# Mutating a nanobody against a Vibrio RecA/RadA family phage recombinase

Target sequence: MKNIAEGQSLTLVATADVTQGKGFMYGKLFVVPSVSVKAGKSFTAEIKGAYVLDAADIKEGITPAYDGSAAYVIAAEGVLTTTASGNTKVGYFVKHFGEDVLLLTGA

Starting nanobody, numbered sequentially like the target: QVQLVESGGGLVQPGGRLRLSCAASGFTDEILYEQWYRQSPGTERELVAAIFWFLGLTDYGDSVKGRFTISRDNAKTTVYLEMNSLKPEDTATYYCSAVTPIGPYWGRGTQVTVSS

Co-folded model of the target and the binder:
């Protein structure tokens, strides 16, 4: 996913290799790395913001309406879904200038 | 009852300025994203400005960037569109919209006419 609005970030230590723009669960917190680093290195973890999504960011076979509906992450896969049960709420699906966007709010 | 009411439209000469207001009332859900759209006859509506409620950040369409400014008041009950250096191509009906978790809401629109 690609950041399109200024948000909030933390500095964290990677417990596994992280890839820039690939969101994942850091403990109970969904984060988007601003850089790629190897395990054991510090990285900037974005925790709030707005992000243009591509197909790889969303669970295969899911088509969000992008109407303000809630976005959830499947922790094991690090991908977004519309299903609340068993998943962590991370924000909302919105349409922004024709783009499919995650509004990452952290809850 | 949820309402969005636009005001501030009118007739203005090229190079002029206007300030549109969008007053929100009756909302029980969090407003996520507020927008100004415009539509000229025979065209599809165009998103011209947006403000991310939670982040407080703004964005604009290329055709209005640098001329229009979206903002909100401290009580966050009114969203504004400050329009400067107006051009004939800015002539349109301007609509405000608020996106909430249960769907979008729309105002009825206000007419802006830029004519010499």
């Amino acid at each position: 996913m690609k950041n399109i609005a200024e948000g909030q970030s933390l500095t964290l230590v990677a417990t596994a290799d992280v890839t820039q723009g690939k969101g994942f669960m850091y403990g109970k917190l969904f984060v988007v790395p601003s850089v790629s680093v190897k395990a054991g290195k510090s990285f900037t973890a974005e925790i709030k913001g707005a992000y243009v999504l591509d197909a790889a960011d969303i669970k295969e076979g899911i088509t969000p309406a992008y109407d303000g509906s809630a976005a959830y992450v499947i922790a094991a896969e690090g991908v977004l879904t519309t299903t609340a049960s068993g998943n962590t709420k991370v924000g909302y699906f919105v349409k922004h200038f024709g783009e499919d966007v995650l509004l990452l709010t952290g809850a | 009852q949820v309402q969005l009411v636009e005001s501030g439209g009118g007739l203005v000469q090229p190079g002029g300025r206007l300030r549109l207001s969008c007053a929100a009332s009756g909302f029980t859900d969090e407003i996520l994203y507020e927008q100004w759209y415009r539509q000229s006859p025979g065209t599809e509506r165009e998103l011209v400005a947006a403000i991310f409620w939670f982040l407080g950040l703004t964005d604009y369409g290329d055709s209005v960037k640098g001329r229009f400014t979206i903002s909100r008041d401290n009580a966050k009950t009114t969203v504004y569109l400050e329009m400067n250096s107006l051009k004939p191509e800015d002539t349109a009906t301007y609509y405000c919209s608020a996106v909430t978790p249960i769907g979008p809401y729309w105002g009825r629109g206000t007419q802006v006419t830029v004519s010499s």

All structures and binding effects here are computed predictions, not experimental measurements.

## 1. Phe52→Asn/Val99→Thr

Is Phe52→Asn/Val99→Thr expected to increase the binder's affinity? No change is expected, so the starting design remains the current lead. In CDR2, Phe52 packs against target Ala50 and His96, whereas Asn meets Leu103. CDR3 position 99 only grazes the target either way. A new hydrogen bond from binder Glu30 to target Tyr92 may help offset the lost ring.

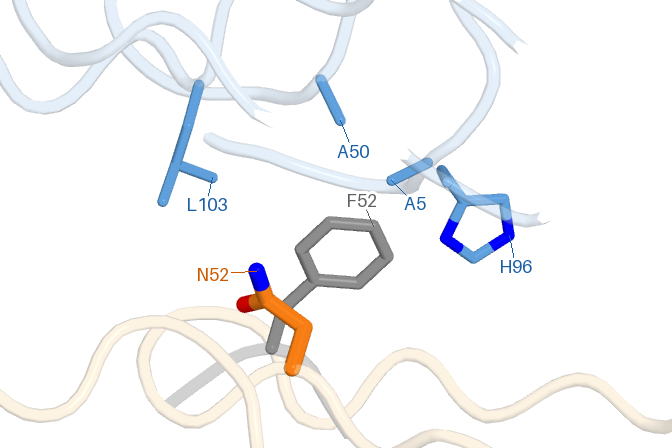
Phe52→Asn, old side chain gray and new orange, with target Ala5, Ala50, His96 and Leu103 in blue. In every panel, a dashed line is a polar contact in that particular model; the description keeps to bonds found in a majority of the models.

## 2. Leu55→Ser

Does Leu55→Ser make binding tighter, looser or the same? Tighter, by prediction, and this becomes the current lead. CDR2's Leu55 rests on target Gly49 and Leu103, while Ser just brushes Ala5 and Glu6. The pose shifts, bringing binder Tyr33 onto target Leu103 and binder Leu32 onto target Thr105. Removing bulk may let the nanobody seat better.

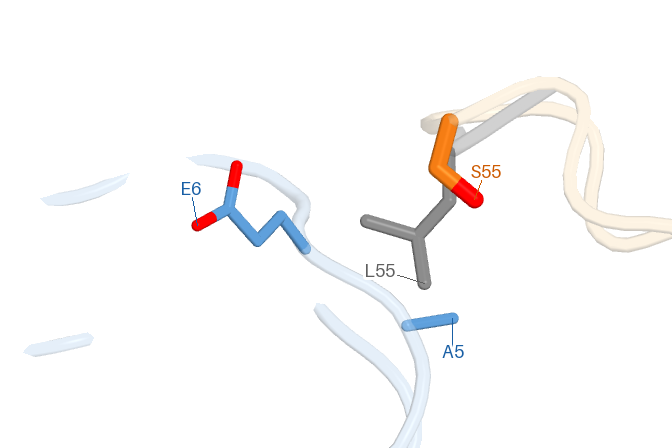
Leu55→Ser near target Ala5 and Glu6, with the old binder laid onto the new pose.

## 3. Leu32→Phe/Phe52→Glu

Would Leu32→Phe/Phe52→Glu be preferred over the current lead? No, it is predicted to bind far worse. No reliable pose emerges. In the lead, CDR1's Leu32 touches target Thr105, and Phe52 covers Ile4, Ala5, Ala50, His96 and Leu103. Burying a charge on that largely nonpolar patch could be costly, though neither mutation is isolated.

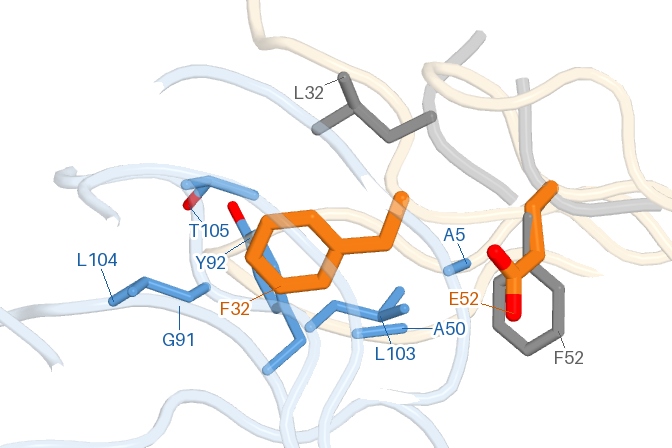
Leu32→Phe/Phe52→Glu laid onto the earlier pose, near target Ala5, Ala50, Leu103 and Thr105.

## 4. Ser55→Thr

Is Ser55→Thr predicted to bind more strongly? No, much more weakly, and its placement is uncertain. Thr adds only a methyl group, and Ser55's faint contacts with target Ala5 and Glu6 do not explain so large a loss.

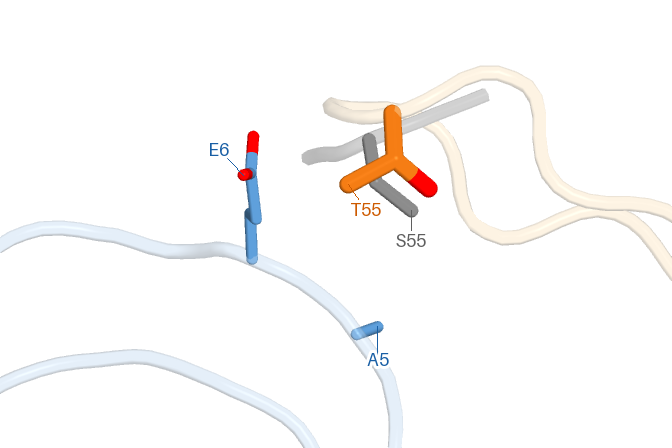
Ser55→Thr beside target Ala5 and Glu6.

## 5. Tyr33→Phe/Phe52→Val/Asp59→Lys

Does Tyr33→Phe/Phe52→Val/Asp59→Lys hold the target as well as the lead? No, its predicted hold is far weaker, without a dependable pose. CDR1's Tyr33 and CDR2's Asp59 both hydrogen-bond to target His96, and Phe52 packs against it. Removing a hydroxyl, reversing a charge and shrinking a side chain together may dismantle this cluster.

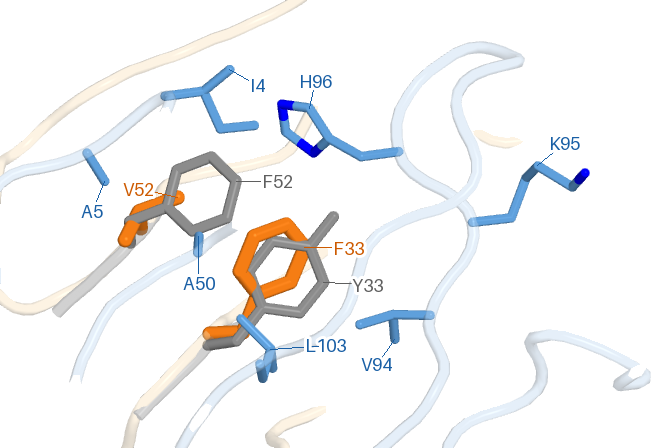
Tyr33→Phe and Phe52→Val around target Ala50, Val94, His96 and Leu103.

## 6. Tyr33→Leu

Would Tyr33→Leu bind better or worse than the current lead? Worse, the prediction says. Tyr33 packs on target Val94, His96 and Leu103 and hydrogen-bonds to His96, but Leu keeps only Val94. This single mutation suggests that nonpolar bulk cannot replace the ring and hydroxyl.

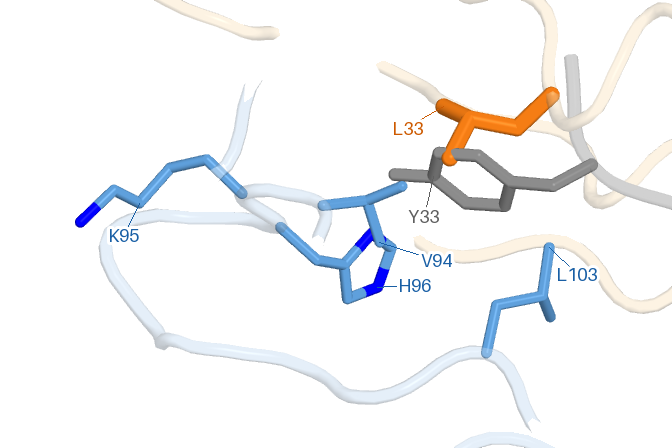
Tyr33→Leu with target Val94, His96 and Leu103.

## 7. Tyr33→Phe/Phe52→Glu/Pro101→Ile

Should Tyr33→Phe/Phe52→Glu/Pro101→Ile raise affinity? No, a large decrease is expected, and no pose is convincing. CDR3's Pro101 hardly reaches target Tyr92, so likelier causes are losing Tyr33's hydroxyl, which can bond to target His96, and putting a charge on Phe52's patch.

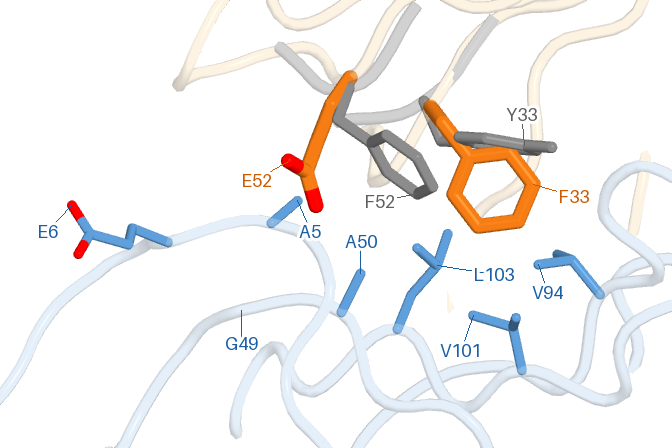
Tyr33→Phe and Phe52→Glu laid onto the earlier pose, near target Ala5, Ala50, Val94 and Leu103.

## 8. Asp59→Asn/Val99→Glu/Pro104→Asn

What is the verdict on Asp59→Asn/Val99→Glu/Pro104→Asn? Far looser predicted binding, with no trustworthy pose. In the lead, Asp59 engages target His96 and Phe97, while CDR3's Val99 lies on target Tyr92 and Leu103, and Pro104 on target Gly68. Neutralizing the acid or making those nonpolar contacts polar could each hurt.

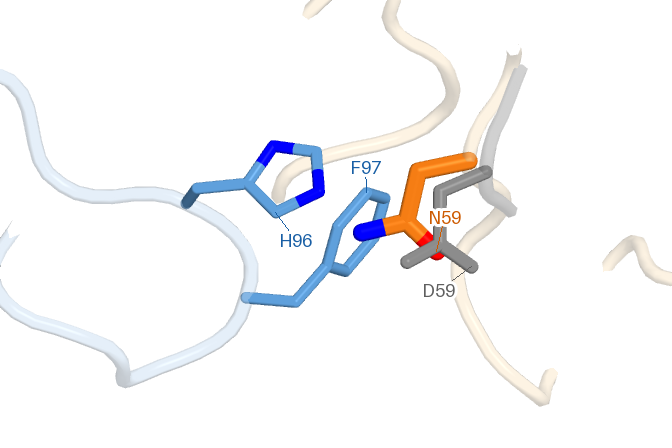
Asp59→Asn laid onto the earlier pose, beside target His96 and Phe97.

## 9. Ser55→Trp

Would Ser55→Trp engage the target better? No, the current lead is predicted to bind better. Where Ser makes little contact, Trp spreads over target Ala5, Glu6, Lys48 and Gly49 and hydrogen-bonds to the Glu6 backbone. More contact need not help: as with Leu, bulk here may hinder seating.

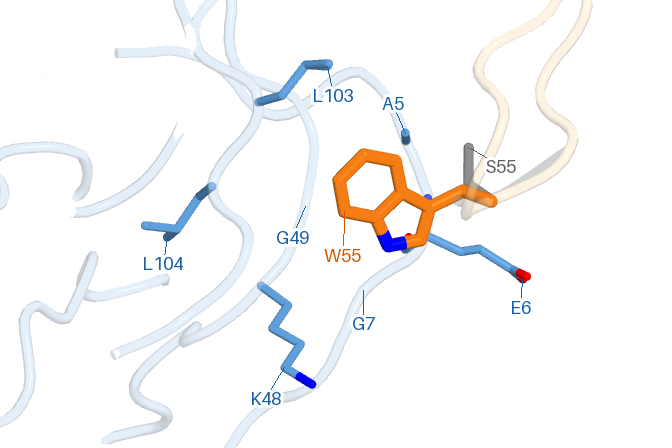
Ser55→Trp near target Ala5, Glu6, Lys48 and Gly49, with the old binder laid onto the new pose.

## 10. Leu32→Val/Tyr33→Leu/Phe54→Thr

Does Leu32→Val/Tyr33→Leu/Phe54→Thr strengthen binding? No, it is modelled as much weaker, and cannot be placed confidently. Tyr33→Leu is already unfavorable alone. Shortening Leu32 at target Thr105 and removing CDR2's Phe54 ring from target Gly7 and Gly49 may compound the loss.

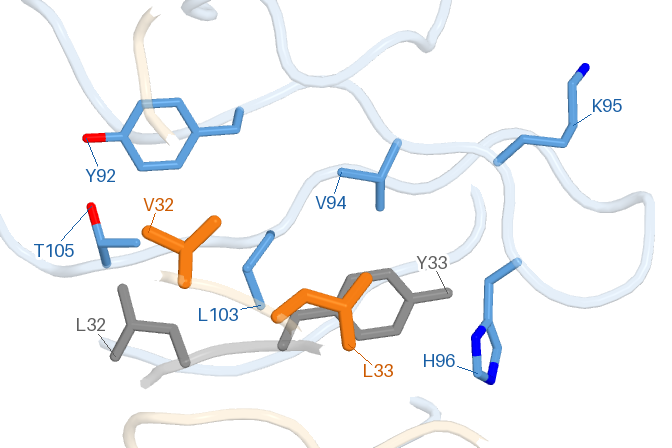
Leu32→Val and Tyr33→Leu near target Val94, His96, Leu103 and Thr105.

## 11. Leu32→Ile/Glu34→Val/Phe54→Leu

Does Leu32→Ile/Glu34→Val/Phe54→Leu keep its hold on the target? Yes, and it is predicted to hold better, becoming the current lead. Ile32 only skims target Thr105, Leu54 keeps Gly7 but loses Gly49, and CDR1 position 34 has no stable contact either way. A new hydrogen bond from binder Ile102's backbone to target Tyr92 may contribute, but no one mutation can be credited.

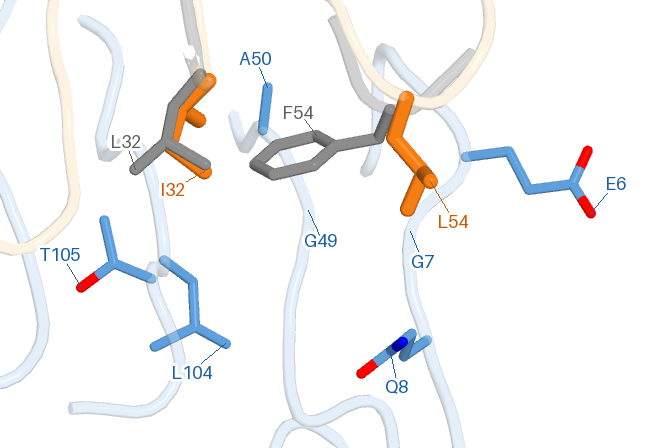
Leu32→Ile and Phe54→Leu near target Gly7, Gly49 and Thr105.

## 12. Ile31→Phe

Would Ile31→Phe bind better or worse? Better, by prediction, so it is carried forward. Neither side chain at this CDR1 position steadily touches the target, suggesting an indirect effect. Binder Ile32 gains packing on target Tyr92 and Leu103, and binder Leu54 on target Lys48, which may outweigh two lost CDR3 backbone hydrogen bonds to Tyr92.

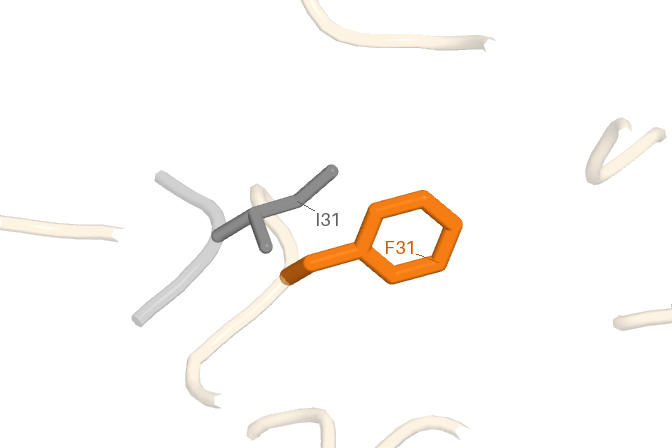
Ile31→Phe, with no target residue close enough to draw.

## 13. Ser55→Asn/Ile102→Gln

Is Ser55→Asn/Ile102→Gln expected to increase affinity? Yes, an increase is expected, and this is now the current lead. Ser55 by now rests against target Glu6, and Asn's amide hydrogen-bonds to that residue's backbone. Position 102 in CDR3 makes no lasting contact either way. The bond plausibly helps, although Asn is not tested alone.

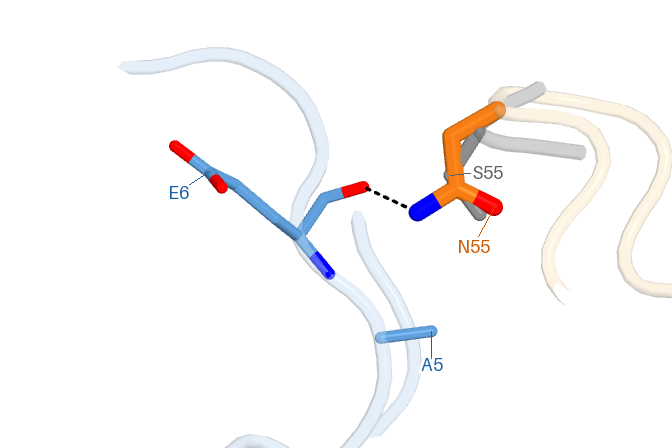
Ser55→Asn beside target Ala5 and Glu6.

## 14. Ile32→Glu/Val99→Ile

Is binding tighter or looser with Ile32→Glu/Val99→Ile? Looser, in the model. Ile32 packs on target Tyr92, Leu103 and Thr105, but Glu retains only Thr105. Position 99 trades target Gly68 for Val94. A charge probably suits this nonpolar surface poorly, and new CDR3 backbone bonds to target Tyr92 do not compensate.

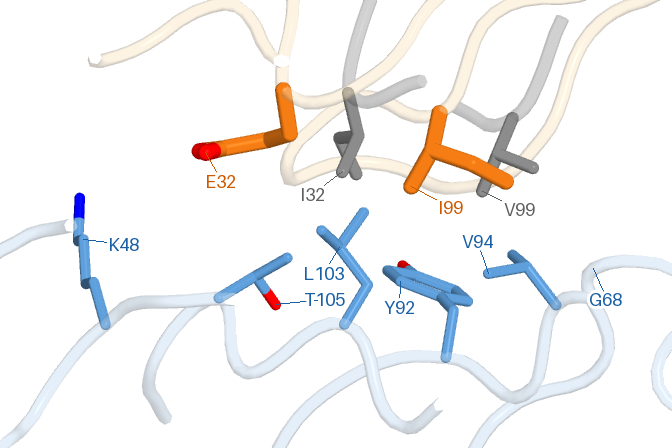
Ile32→Glu/Val99→Ile among target Gly68, Tyr92, Val94, Leu103 and Thr105.

## 15. Pro104→His

Would Pro104→His be preferred over the current lead? No, its computed binding is far worse. His keeps Pro's contact with target Gly68 and adds a hydrogen bond to the Asp67 backbone, so the contacts leave the drop unexplained.

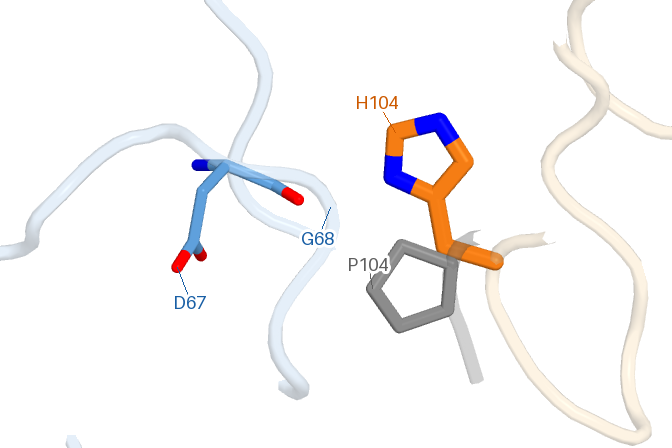
Pro104→His beside target Asp67 and Gly68.

## 16. Leu54→Tyr/Thr100→Ile

Is Leu54→Tyr/Thr100→Ile predicted to bind more strongly? No, more weakly. Leu54 touches target Gly7 and Lys48. Tyr leaves Lys48, adds Glu6 and Gly49, and hydrogen-bonds to the Ala5 and Glu6 backbones. CDR3 position 100 still only grazes target Tyr92. Meanwhile, binder Ile32 loses target Leu103 and Thr105, which may cost more than the bonds gain.

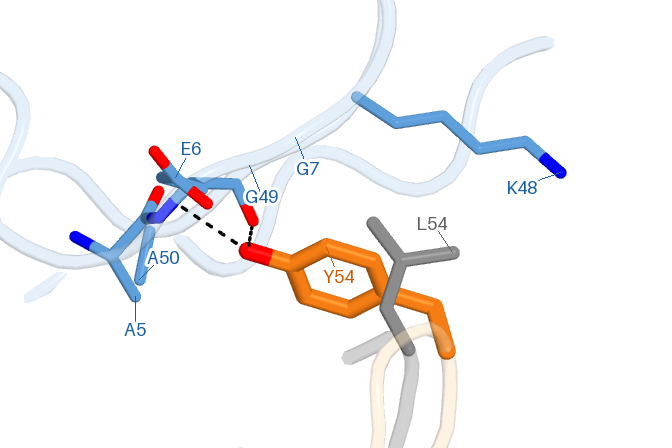
Leu54→Tyr near target Ala5, Glu6, Gly7, Lys48 and Gly49.

## 17. Leu54→Ile/Pro104→Met

Does Leu54→Ile/Pro104→Met hold on as well as the lead? Yes, about as well in the prediction, and the lead stays unchanged. Ile preserves Leu's packing on target Gly7 and Lys48, while Met keeps Gly68 and adds Asp67. Both sites seem to tolerate these nonpolar replacements.

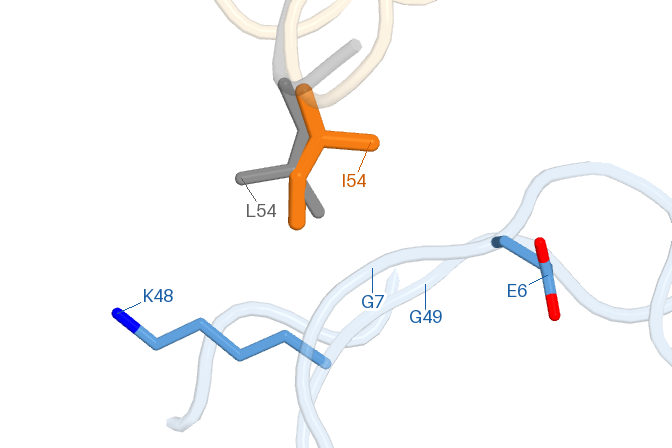
Leu54→Ile beside target Gly7 and Lys48.

## 18. Leu54→Met/Asp59→Tyr

Would Leu54→Met/Asp59→Tyr bind better or worse? Far worse, by prediction, with no reliable pose. Met is a modest change at target Gly7 and Lys48. The likelier cause is that a bulky ring replaces Asp59, which hydrogen-bonds to target His96 and packs on Phe97, though neither mutation is isolated.

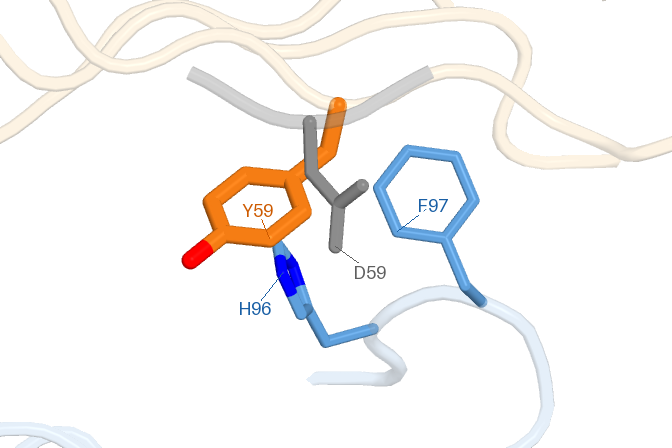
Asp59→Tyr beside target His96 and Phe97.

## What the target wants

The best design is variant 13, which differs from the start by Ile31→Phe/Leu32→Ile/Glu34→Val/Phe54→Leu/Leu55→Asn/Ile102→Gln. It is predicted to bind far better than the start, with a confidently modelled interface.

Final sequence: QVQLVESGGGLVQPGGRLRLSCAASGFTDEFIYVQWYRQSPGTERELVAAIFWLNGLTDYGDSVKGRFTISRDNAKTTVYLEMNSLKPEDTATYYCSAVTPQGPYWGRGTQVTVSS

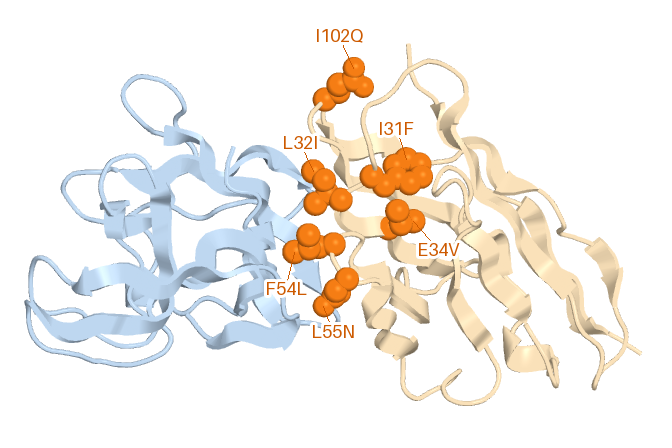
The final complex, target pale blue and binder pale orange, with side chains that differ from the start as orange spheres.

The predictions favor surrounding target His96 with hydrogen bonds from binder Tyr33 and Asp59 and packing from binder Phe52 and framework Leu47. They favor nonpolar side chains, Ile32 and Val99, against target Tyr92 and Leu103. At the target's Glu6–Gly7 loop, they favor Leu or Ile at binder position 54 and a small polar Asn or Ser at 55. Pro or Met at binder position 104 suits target Gly68, and Phe31 appears to help indirectly.

They disfavor Leu at binder position 33, Leu, Thr or Trp at 55, and His at 104. On evidence from combined mutations only, they also disfavor Glu at 32, 52 or 99 and replacing Asp59. Extra hydrogen bonds alone do not guarantee better predicted binding.